# Mutating a minibinder against a secondary thiamine-phosphate synthase enzyme

The target is a secondary thiamine-phosphate synthase enzyme from unclassified Acidobacteriota: MASAPVKAPEQPVVDITNGPYRVASALIKVQTEEREEVHNLTKQVRNFVRSSGIRAGLVNIASLHTTSAIFINEWQDALIHDFKAYIAGAIRKDLYYRHNDPAWSDCDRHNADSHLRSLMLGISLTLQIADGNLVLGEWQSIIMAELDGPRERSVRLQAMGIASEQ

The starting minibinder has 77 residues: QRAARRIFTSRDAAAALFDEFVAFKRELGDDASDEEIEEQAEWFLDFVFDDDDDDPNITVELLDPNGNPLLTLTNRR

Predicted starting complex, target first:
Amino acid sequence: MASAPVKAPEQPVVDITNGPYRVASALIKVQTEEREEVHNLTKQVRNFVRSSGIRAGLVNIASLHTTSAIFINEWQDALIHDFKAYIAGAIRKDLYYRHNDPAWSDCDRHNADSHLRSLMLGISLTLQIADGNLVLGEWQSIIMAELDGPRERSVRLQAMGIASEQ
Amino acid sequence: QRAARRIFTSRDAAAALFDEFVAFKRELGDDASDEEIEEQAEWFLDFVFDDDDDDPNITVELLDPNGNPLLTLTNRR
């Protein structure tokens, strides 16, 4: 005999979660191979959240570099093409930048455009954890952009919240 | 055991990882059932070794509270 279905609350006002507090941390290292490329990290963050045992809380995803960005968008080939074209047009590589000029800067990577593109896109995100899962909308992916590769890039994950007791 | 970093390079190391992952969880005071911890370990393995879309350029490290790596999964060769 099947058990009775669990009824949803009729009019939930507040969803309160109690339990032990937990912090879990991980580091994703990505070896990039081109000057500019993107990686979809959604699966890695989702799996990290599930492995943490945190039932309700937040997860922070942060690039540890000034020329690699973290953002949310749709993971779709045509949009990725348009995004790359947009960023290249908005912050052009072929302009004069003082950061590229040895009279003003010791940096010889000629990567001022990479720094400015990363600044524009952002380097960290905070997302919610509910019922042990990462909360994302249907079209949302967590995207890392390499803007000055090839390099080994570090993305730090930290989840914090209320853990399952049982 | 905390001073040493454990590195796993394939899913074939999964049995050895389960023991290390359970010990890690129990040392942190996690009192979840063994079945729940095993499920969490499977999700941790899928960080790197998901057969459908493995990215050979990704390495994942679980960290202690001080930011030191405790367990490392890598698909790099």

The site has two main parts. A target helix carrying Lys43, Gln44, Asn47, Phe48, Arg50 and Ser51 meets the binder's third helix and the loop after it. Alongside, the target strand from Ser25 to Gln31 pairs, backbone to backbone, with binder residues 57 to 63. Target Arg22, Lys29 and Glu152 offer further charged partners.

All structures and outcomes here are computed, so each verdict reflects a predicted interface rather than an assay. Each design is made from, and compared with, the best one so far, called the parent sequence.

## Design 1: p.Ile58Thr

Binder Ile58, in the pairing strand, rests against target Gln44. With threonine there, the design is predicted to bind worse, and the mutation is dropped. No reliable pose emerges, so there are no new contacts to inspect. A smaller, more polar side chain may fill the space between the target's strand and helix less well.

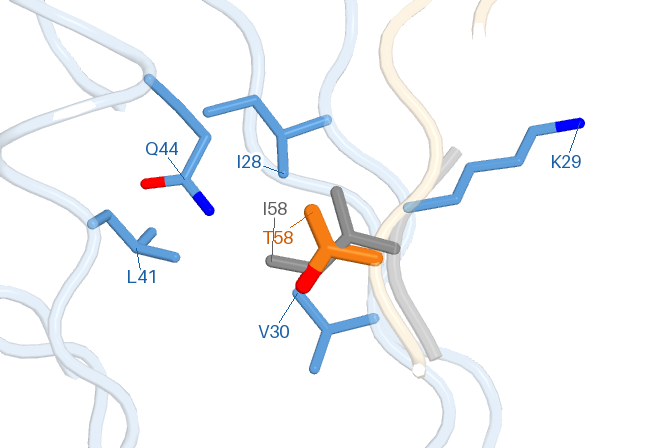
The p.Ile58Thr site, with the old side chain gray, the new one orange, and target Ile28, Lys29, Val30, Leu41 and Gln44 blue. Only one of the repeated predictions is pictured each time, with dashes for its possible hydrogen bonds; the text counts only contacts that most of the models share.

## Design 2: p.Trp43Gln and p.Leu63Phe

Trp43, on the binder's third helix, lies over target Asn47, Arg50 and Ser51. Binder Leu63 shares a backbone hydrogen bond with target Ser25 and sits against Ser25, Ala26 and Leu27. Together the mutations are predicted to be harmful, and neither is kept. The binder cannot be placed with confidence, and either the lost aromatic surface or the bulkier strand residue could be responsible.

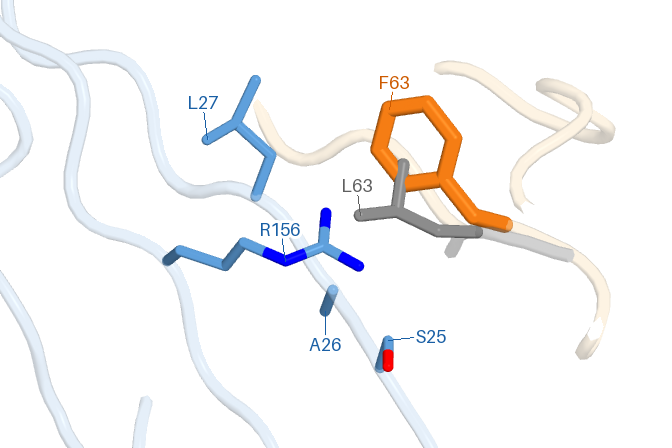
A view of p.Leu63Phe with target Ser25, Ala26, Leu27 and Arg156.

## Design 3: p.Phe47Met

Binder Phe47 reaches from the third helix to target Gln44, Phe48 and Leu157. Methionine is predicted to boost binding greatly, and this design becomes the parent sequence.

Met47 still touches Gln44 and Phe48, trades Leu157 for Asn47, and adds a backbone hydrogen bond to Gln44. Elsewhere, binder Arg76 gains a hydrogen bond to target Gln31. Methionine is hydrophobic but slender and flexible, so it probably settles against the target helix more easily than a rigid ring does.

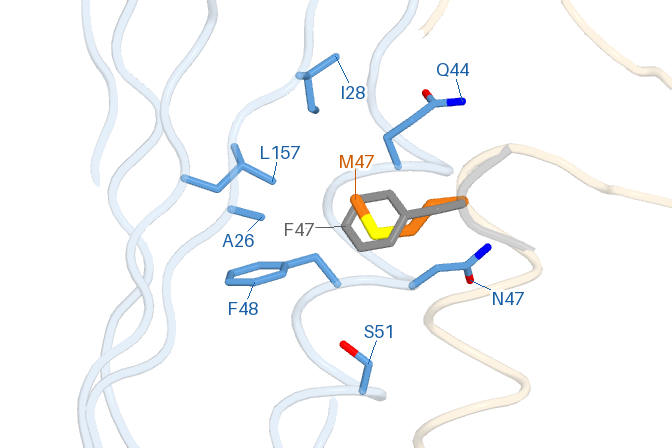
The p.Phe47Met mutation among target Ala26, Ile28, Gln44, Asn47, Phe48, Ser51 and Leu157.

## Design 4: p.Leu62Asn and p.Arg76His

In the new parent sequence, strand residue Leu62 only grazes target Ser25 and Ala26. Arg76, near the binder's C terminus, hydrogen bonds to target Gln31 and forms a salt bridge with Glu152. This design is predicted to bind far worse and is discarded.

Its pose is too uncertain to read. Histidine is shorter than arginine and mostly uncharged, which could break the salt bridge, while asparagine could unsettle the strand. The two effects cannot be separated.

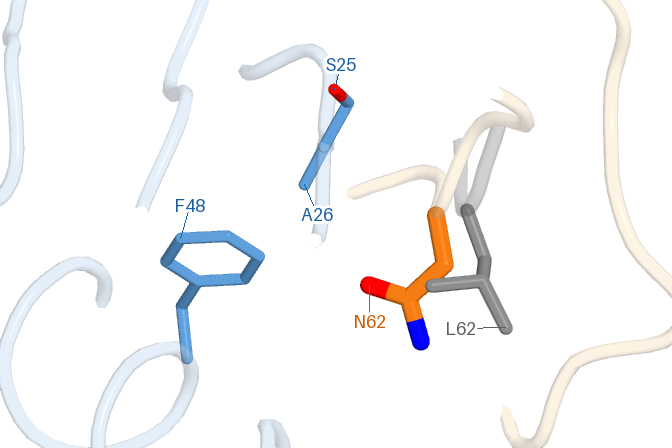
The p.Leu62Asn site beside target Ser25, Ala26 and Phe48.

## Design 5: p.Leu17Ala

Leu17 belongs to the binder's second helix and has no lasting contact with the target. Trimming it is predicted to be harmless but brings no gain, so the parent sequence stays. Ala17 is likewise away from the interface. The hydrogen bond from binder Arg76 to target Gln31 disappears, which suggests that this bond contributes little.

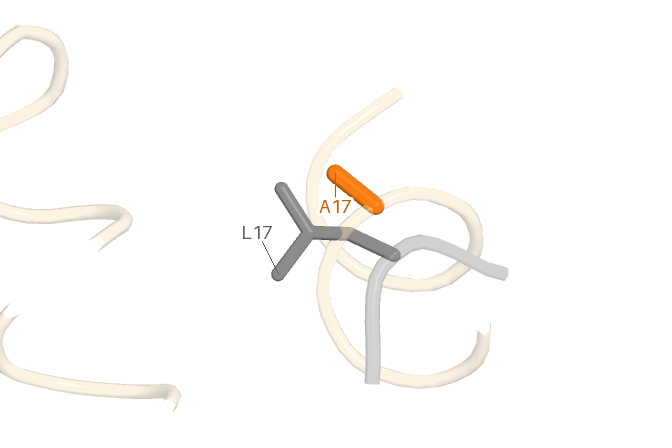
The p.Leu17Ala site, with no target residue near enough to draw.

## Design 6: p.Trp43Ala

This mutation removes the large binder ring lying over target Asn47, Arg50 and Ser51. Predicted binding is essentially unchanged, and the parent sequence keeps tryptophan.

Ala43 touches the same residues, so the useful contact probably lies close to the binder's backbone. That shifts suspicion in design 2 toward p.Leu63Phe, although glutamine need not behave like alanine.

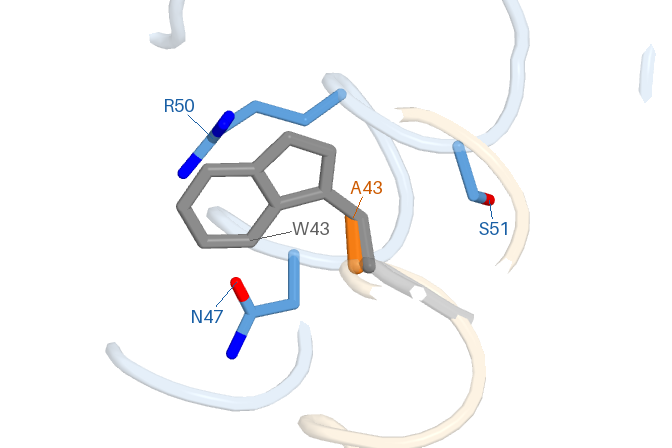
A view of p.Trp43Ala against target Asn47, Arg50 and Ser51.

## Design 7: p.Ala32Ile and p.Asp46Lys

Binder Ala32 is a loop residue with no regular target partner, while Asp46, in the third helix, makes a backbone hydrogen bond to target Asn47. The pair is predicted to diminish binding sharply and is not carried forward.

No dependable pose is found. Lysine might be repelled by a target helix that already bears Lys43 and Arg50, but isoleucine could also distort the binder's loop.

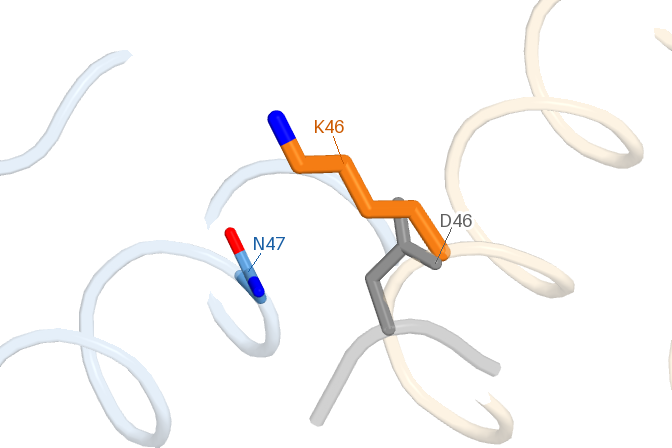
The p.Asp46Lys variant laid onto the earlier design's pose, next to target Asn47.

## Design 8: p.Asn57Asp and p.Arg76Asn

Binder Asn57, just before the strand, leans on target Gln31 and pairs with its backbone. Binder Arg76 reaches target Gln31 and Glu152. The combined change is predicted to be neutral, leaving the parent sequence in place.

Asp57 keeps the backbone bond but sits near the like charge of target Glu33, and Asn76 loses regular contact. Meanwhile, binder Pro56 picks up target Val30 and His39, and binder Ile58 meets target Ile28. Either this packing offsets the losses, or the Glu152 salt bridge matters little.

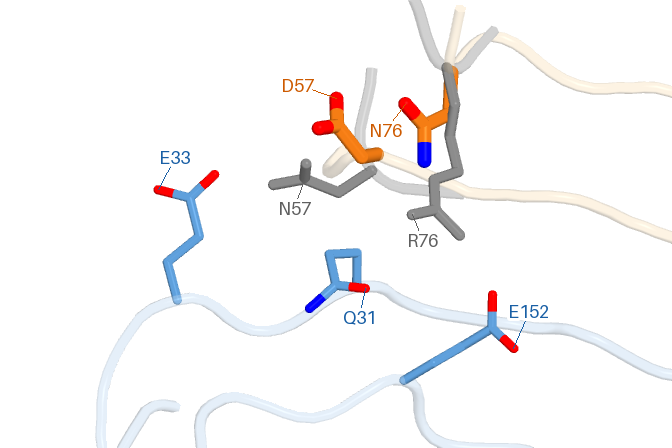
The p.Asn57Asp and p.Arg76Asn sites with target Gln31, Glu33 and Glu152.

## Design 9: p.Val60Leu and p.Leu63Val

Both positions lie in the binder's pairing strand. Val60 brushes target Leu27 and Ile28, and Leu63 covers Ser25 to Leu27 while bonding to the Ser25 backbone. Much worse binding is predicted, so both mutations are dropped.

Leu60 makes only light contact. Val63 touches just Ser25 and loses the backbone bond. Binder Glu61 gains packing against target Lys29, while Arg76 loses its bond to Gln31. A poorer fit at position 63 may loosen this end of the strand, though Leu60 could contribute.

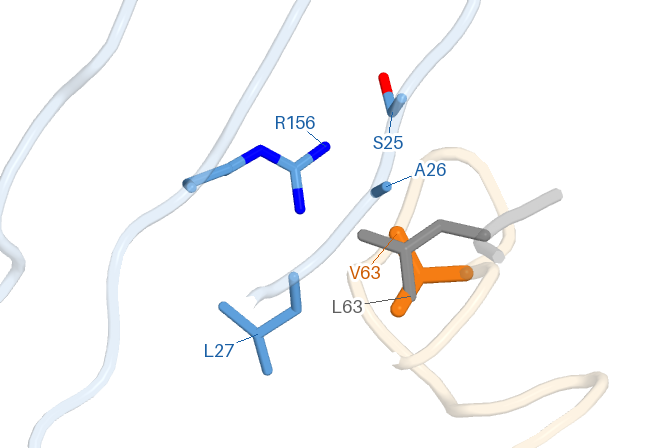
The p.Leu63Val mutation facing target Ser25, Ala26, Leu27 and Arg156.

## Design 10: p.Gln40Arg

Gln40, on the binder's third helix, sits against target Ser51. Arginine is predicted to be very harmful and is rejected.

The pose shifts, leaving Arg40 without a stable partner. Binder Lys25 moves away from target Arg22 but also loses its hydrogen bonds to the backbone of Ser51 and Ser52. Binder Phe21 now meets those serines, and binder Val48 meets target Arg50. A long, positive side chain probably fits poorly near Arg50, at the end of the target helix.

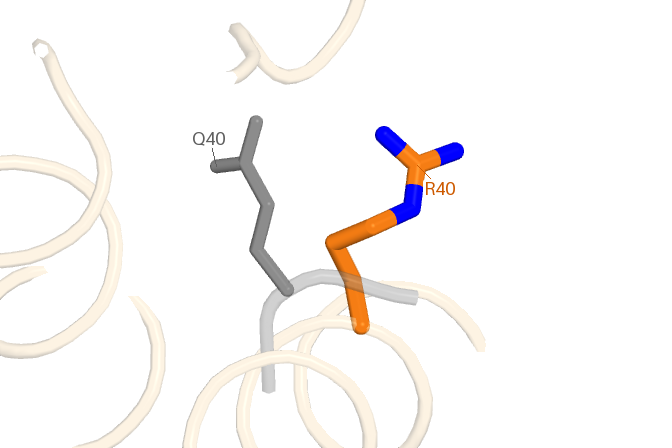
The p.Gln40Arg site, with the old binder laid onto the new pose and no target residue near enough to draw.

## Design 11: p.Ile58Tyr and p.Glu61Asn

In the parent sequence, Ile58 lightly contacts target Ile28, Lys29, Val30 and Gln44. Further along the strand, Glu61 pairs with the backbone of target Leu27, lies against that residue and forms a salt bridge with Lys29. The mutations are predicted to diminish binding and are not kept.

Tyr58 reaches target Val30 and Leu41, while Asn61 retains only the backbone bond. Binder Met47 exchanges its Gln44 contacts for Ile28, and Asn57 stops leaning on Gln31. The cost could come from the lost Glu61 contacts, from the ring displacing Met47, or from both.

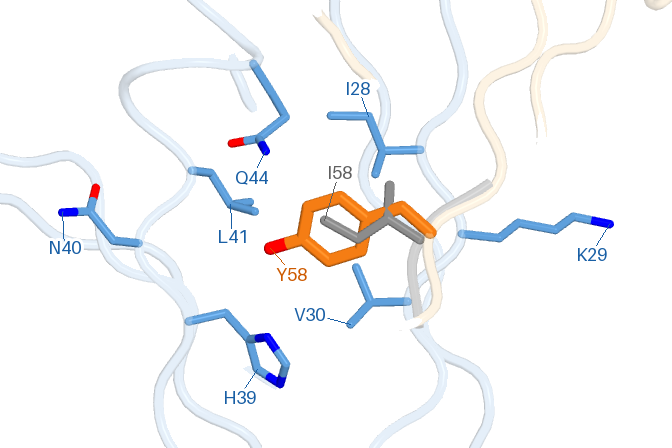
A view of p.Ile58Tyr with target Ile28, Lys29, Val30, His39, Asn40, Leu41 and Gln44.

## Design 12: p.Glu36Ala and p.Leu63Phe

Glu36, in the binder's third helix, just reaches target Ser164, and Leu63 lies along target Ser25 to Leu27. The design is predicted to bind far worse, so the parent sequence stands.

Ala36 has no consistent contact. Phe63 touches only Leu27 and loses the backbone bond to Ser25. Binder Leu62 moves against target Ala26, and Glu61 loses its packing with Leu27. Every design that replaces Leu63 fares worse, suggesting that leucine's shape suits this spot, although each also carries a second mutation.

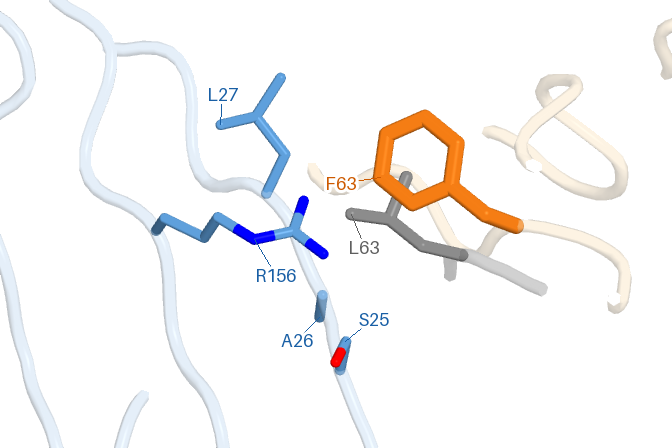
The p.Leu63Phe site alongside target Ser25, Ala26, Leu27 and Arg156.

## Design 13: p.Asp30Gly and p.Glu61Gln

Binder loop residue Asp30 forms a salt bridge with target Arg22, and Glu61 forms one with Lys29 while contacting Leu27. Removing both charges is predicted to be harmful, and the design is set aside.

Gly30 no longer holds Arg22, and Gln61 keeps only its backbone bond to Leu27. The Arg76 bond to Gln31 also goes. Since glutamine is close to glutamate in size, lost charge pairing is a plausible cause, but each position's share is unknown.

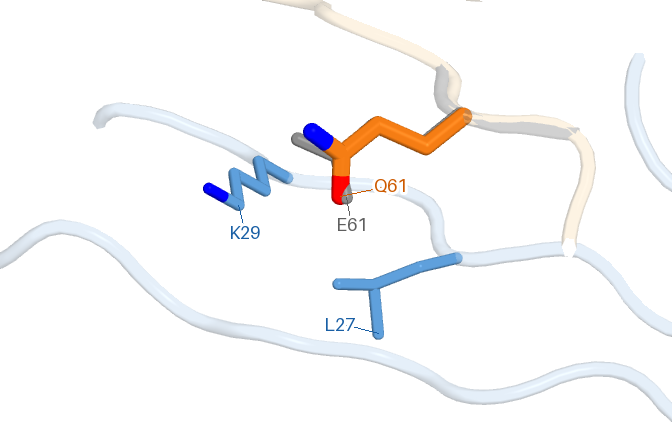
The p.Glu61Gln mutation beside target Leu27 and Lys29.

## Design 14: p.Ile58Met

Binder Ile58, loosely surrounded by target Ile28, Lys29, Val30 and Gln44, becomes methionine. The design is predicted to bind about as well as the parent sequence and does not replace it.

Met58 rests on Gln44, binder Met47 gains target Ile28, and binder Asp55 forms a salt bridge with Lys43 and a hydrogen bond to Gln44. Binder Asn57 and Arg76 each lose a contact with Gln31. Taken with threonine and tyrosine, this suggests that a medium-sized hydrophobic residue suits position 58.

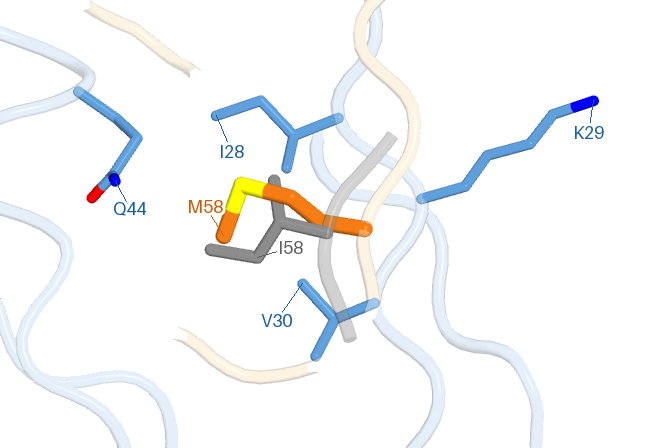
A view of p.Ile58Met with target Ile28, Lys29, Val30 and Gln44.

## Design 15: p.Asp30Lys

This mutation reverses the charge of binder Asp30, the salt bridge partner of target Arg22. It is predicted to diminish binding, so aspartate stays.

Lys30 puts a positive charge beside Arg22. Binder Lys25 also loses its bond to the Ser52 backbone, and Arg76 its bond to Gln31. Attraction turning into repulsion is the likely explanation, consistent with the result for the Gly30 design.

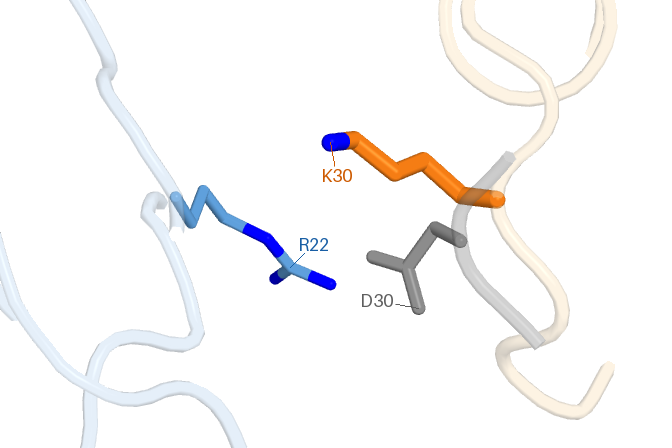
The p.Asp30Lys site next to target Arg22.

## Design 16: p.Phe24Val and p.Asp31Thr

Phe24, in the binder's second helix, has no persistent target contact, and loop residue Asp31 touches Gln166 at the target's C terminus. The pair is predicted to be helpful, and both mutations are kept.

Val24 remains off the interface, and Thr31 only skims Gln166. These contacts do not explain the gain, and neither mutation can be credited alone.

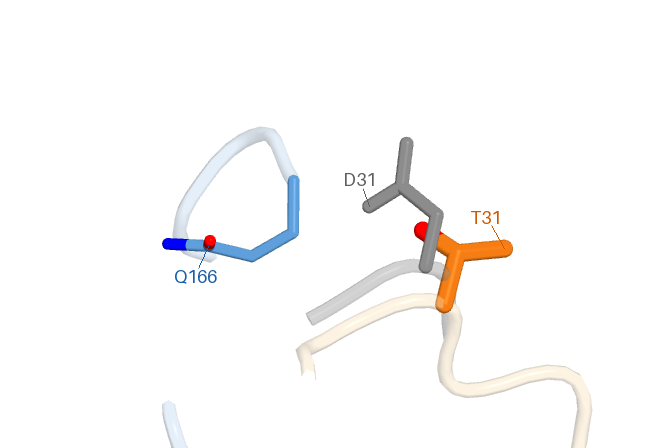
The p.Asp31Thr site with target Gln166.

## The resulting design: p.Phe24Val, p.Asp31Thr and p.Phe47Met

Design 16 is the best overall. Its modelled interface is confident, and it is predicted to bind far better than the starting minibinder.

Its sequence is: QRAARRIFTSRDAAAALFDEFVAVKRELGDTASDEEIEEQAEWFLDMVFDDDDDDPNITVELLDPNGNPLLTLTNRR

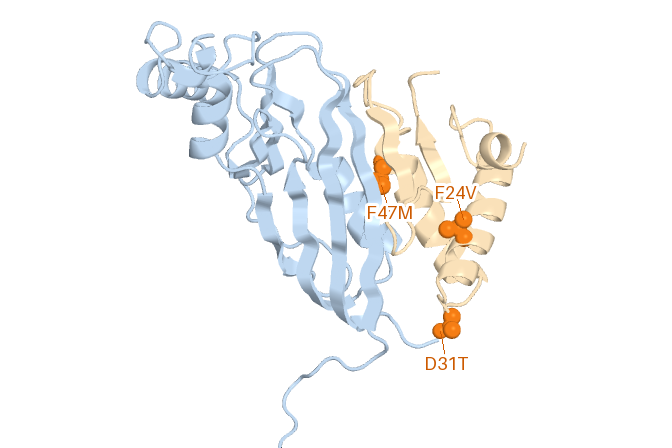
The whole final complex, with the target pale blue, the binder pale orange and the side chains that differ from the start as orange spheres.

## What this target wants from a binder

Against the target helix, the predictions favor flexible, hydrophobic methionine over phenylalanine at binder position 47, touching Gln44, Asn47 and Phe48. They favor glutamine over arginine at position 40, beside Ser51, whereas position 43 tolerates even alanine.

Along the target strand, they favor unbroken backbone pairing through binder positions 57, 59, 61 and 63, with isoleucine or methionine at 58. Leucine at 63 and glutamate at 61 also look preferable, though that evidence comes from double mutations.

Acidic binder residues appear to suit the target's basic ones: Asp30 faces Arg22, Glu61 faces Lys29, and the untested Asp50 and Asp53 face Lys43. The salt bridge from binder Arg76 to target Glu152 seems more replaceable.

The predictions argue against positive charge at binder positions 30 and 40, and possibly 46, against a small polar residue at 58, and against changes that pull position 63 away from target Ser25.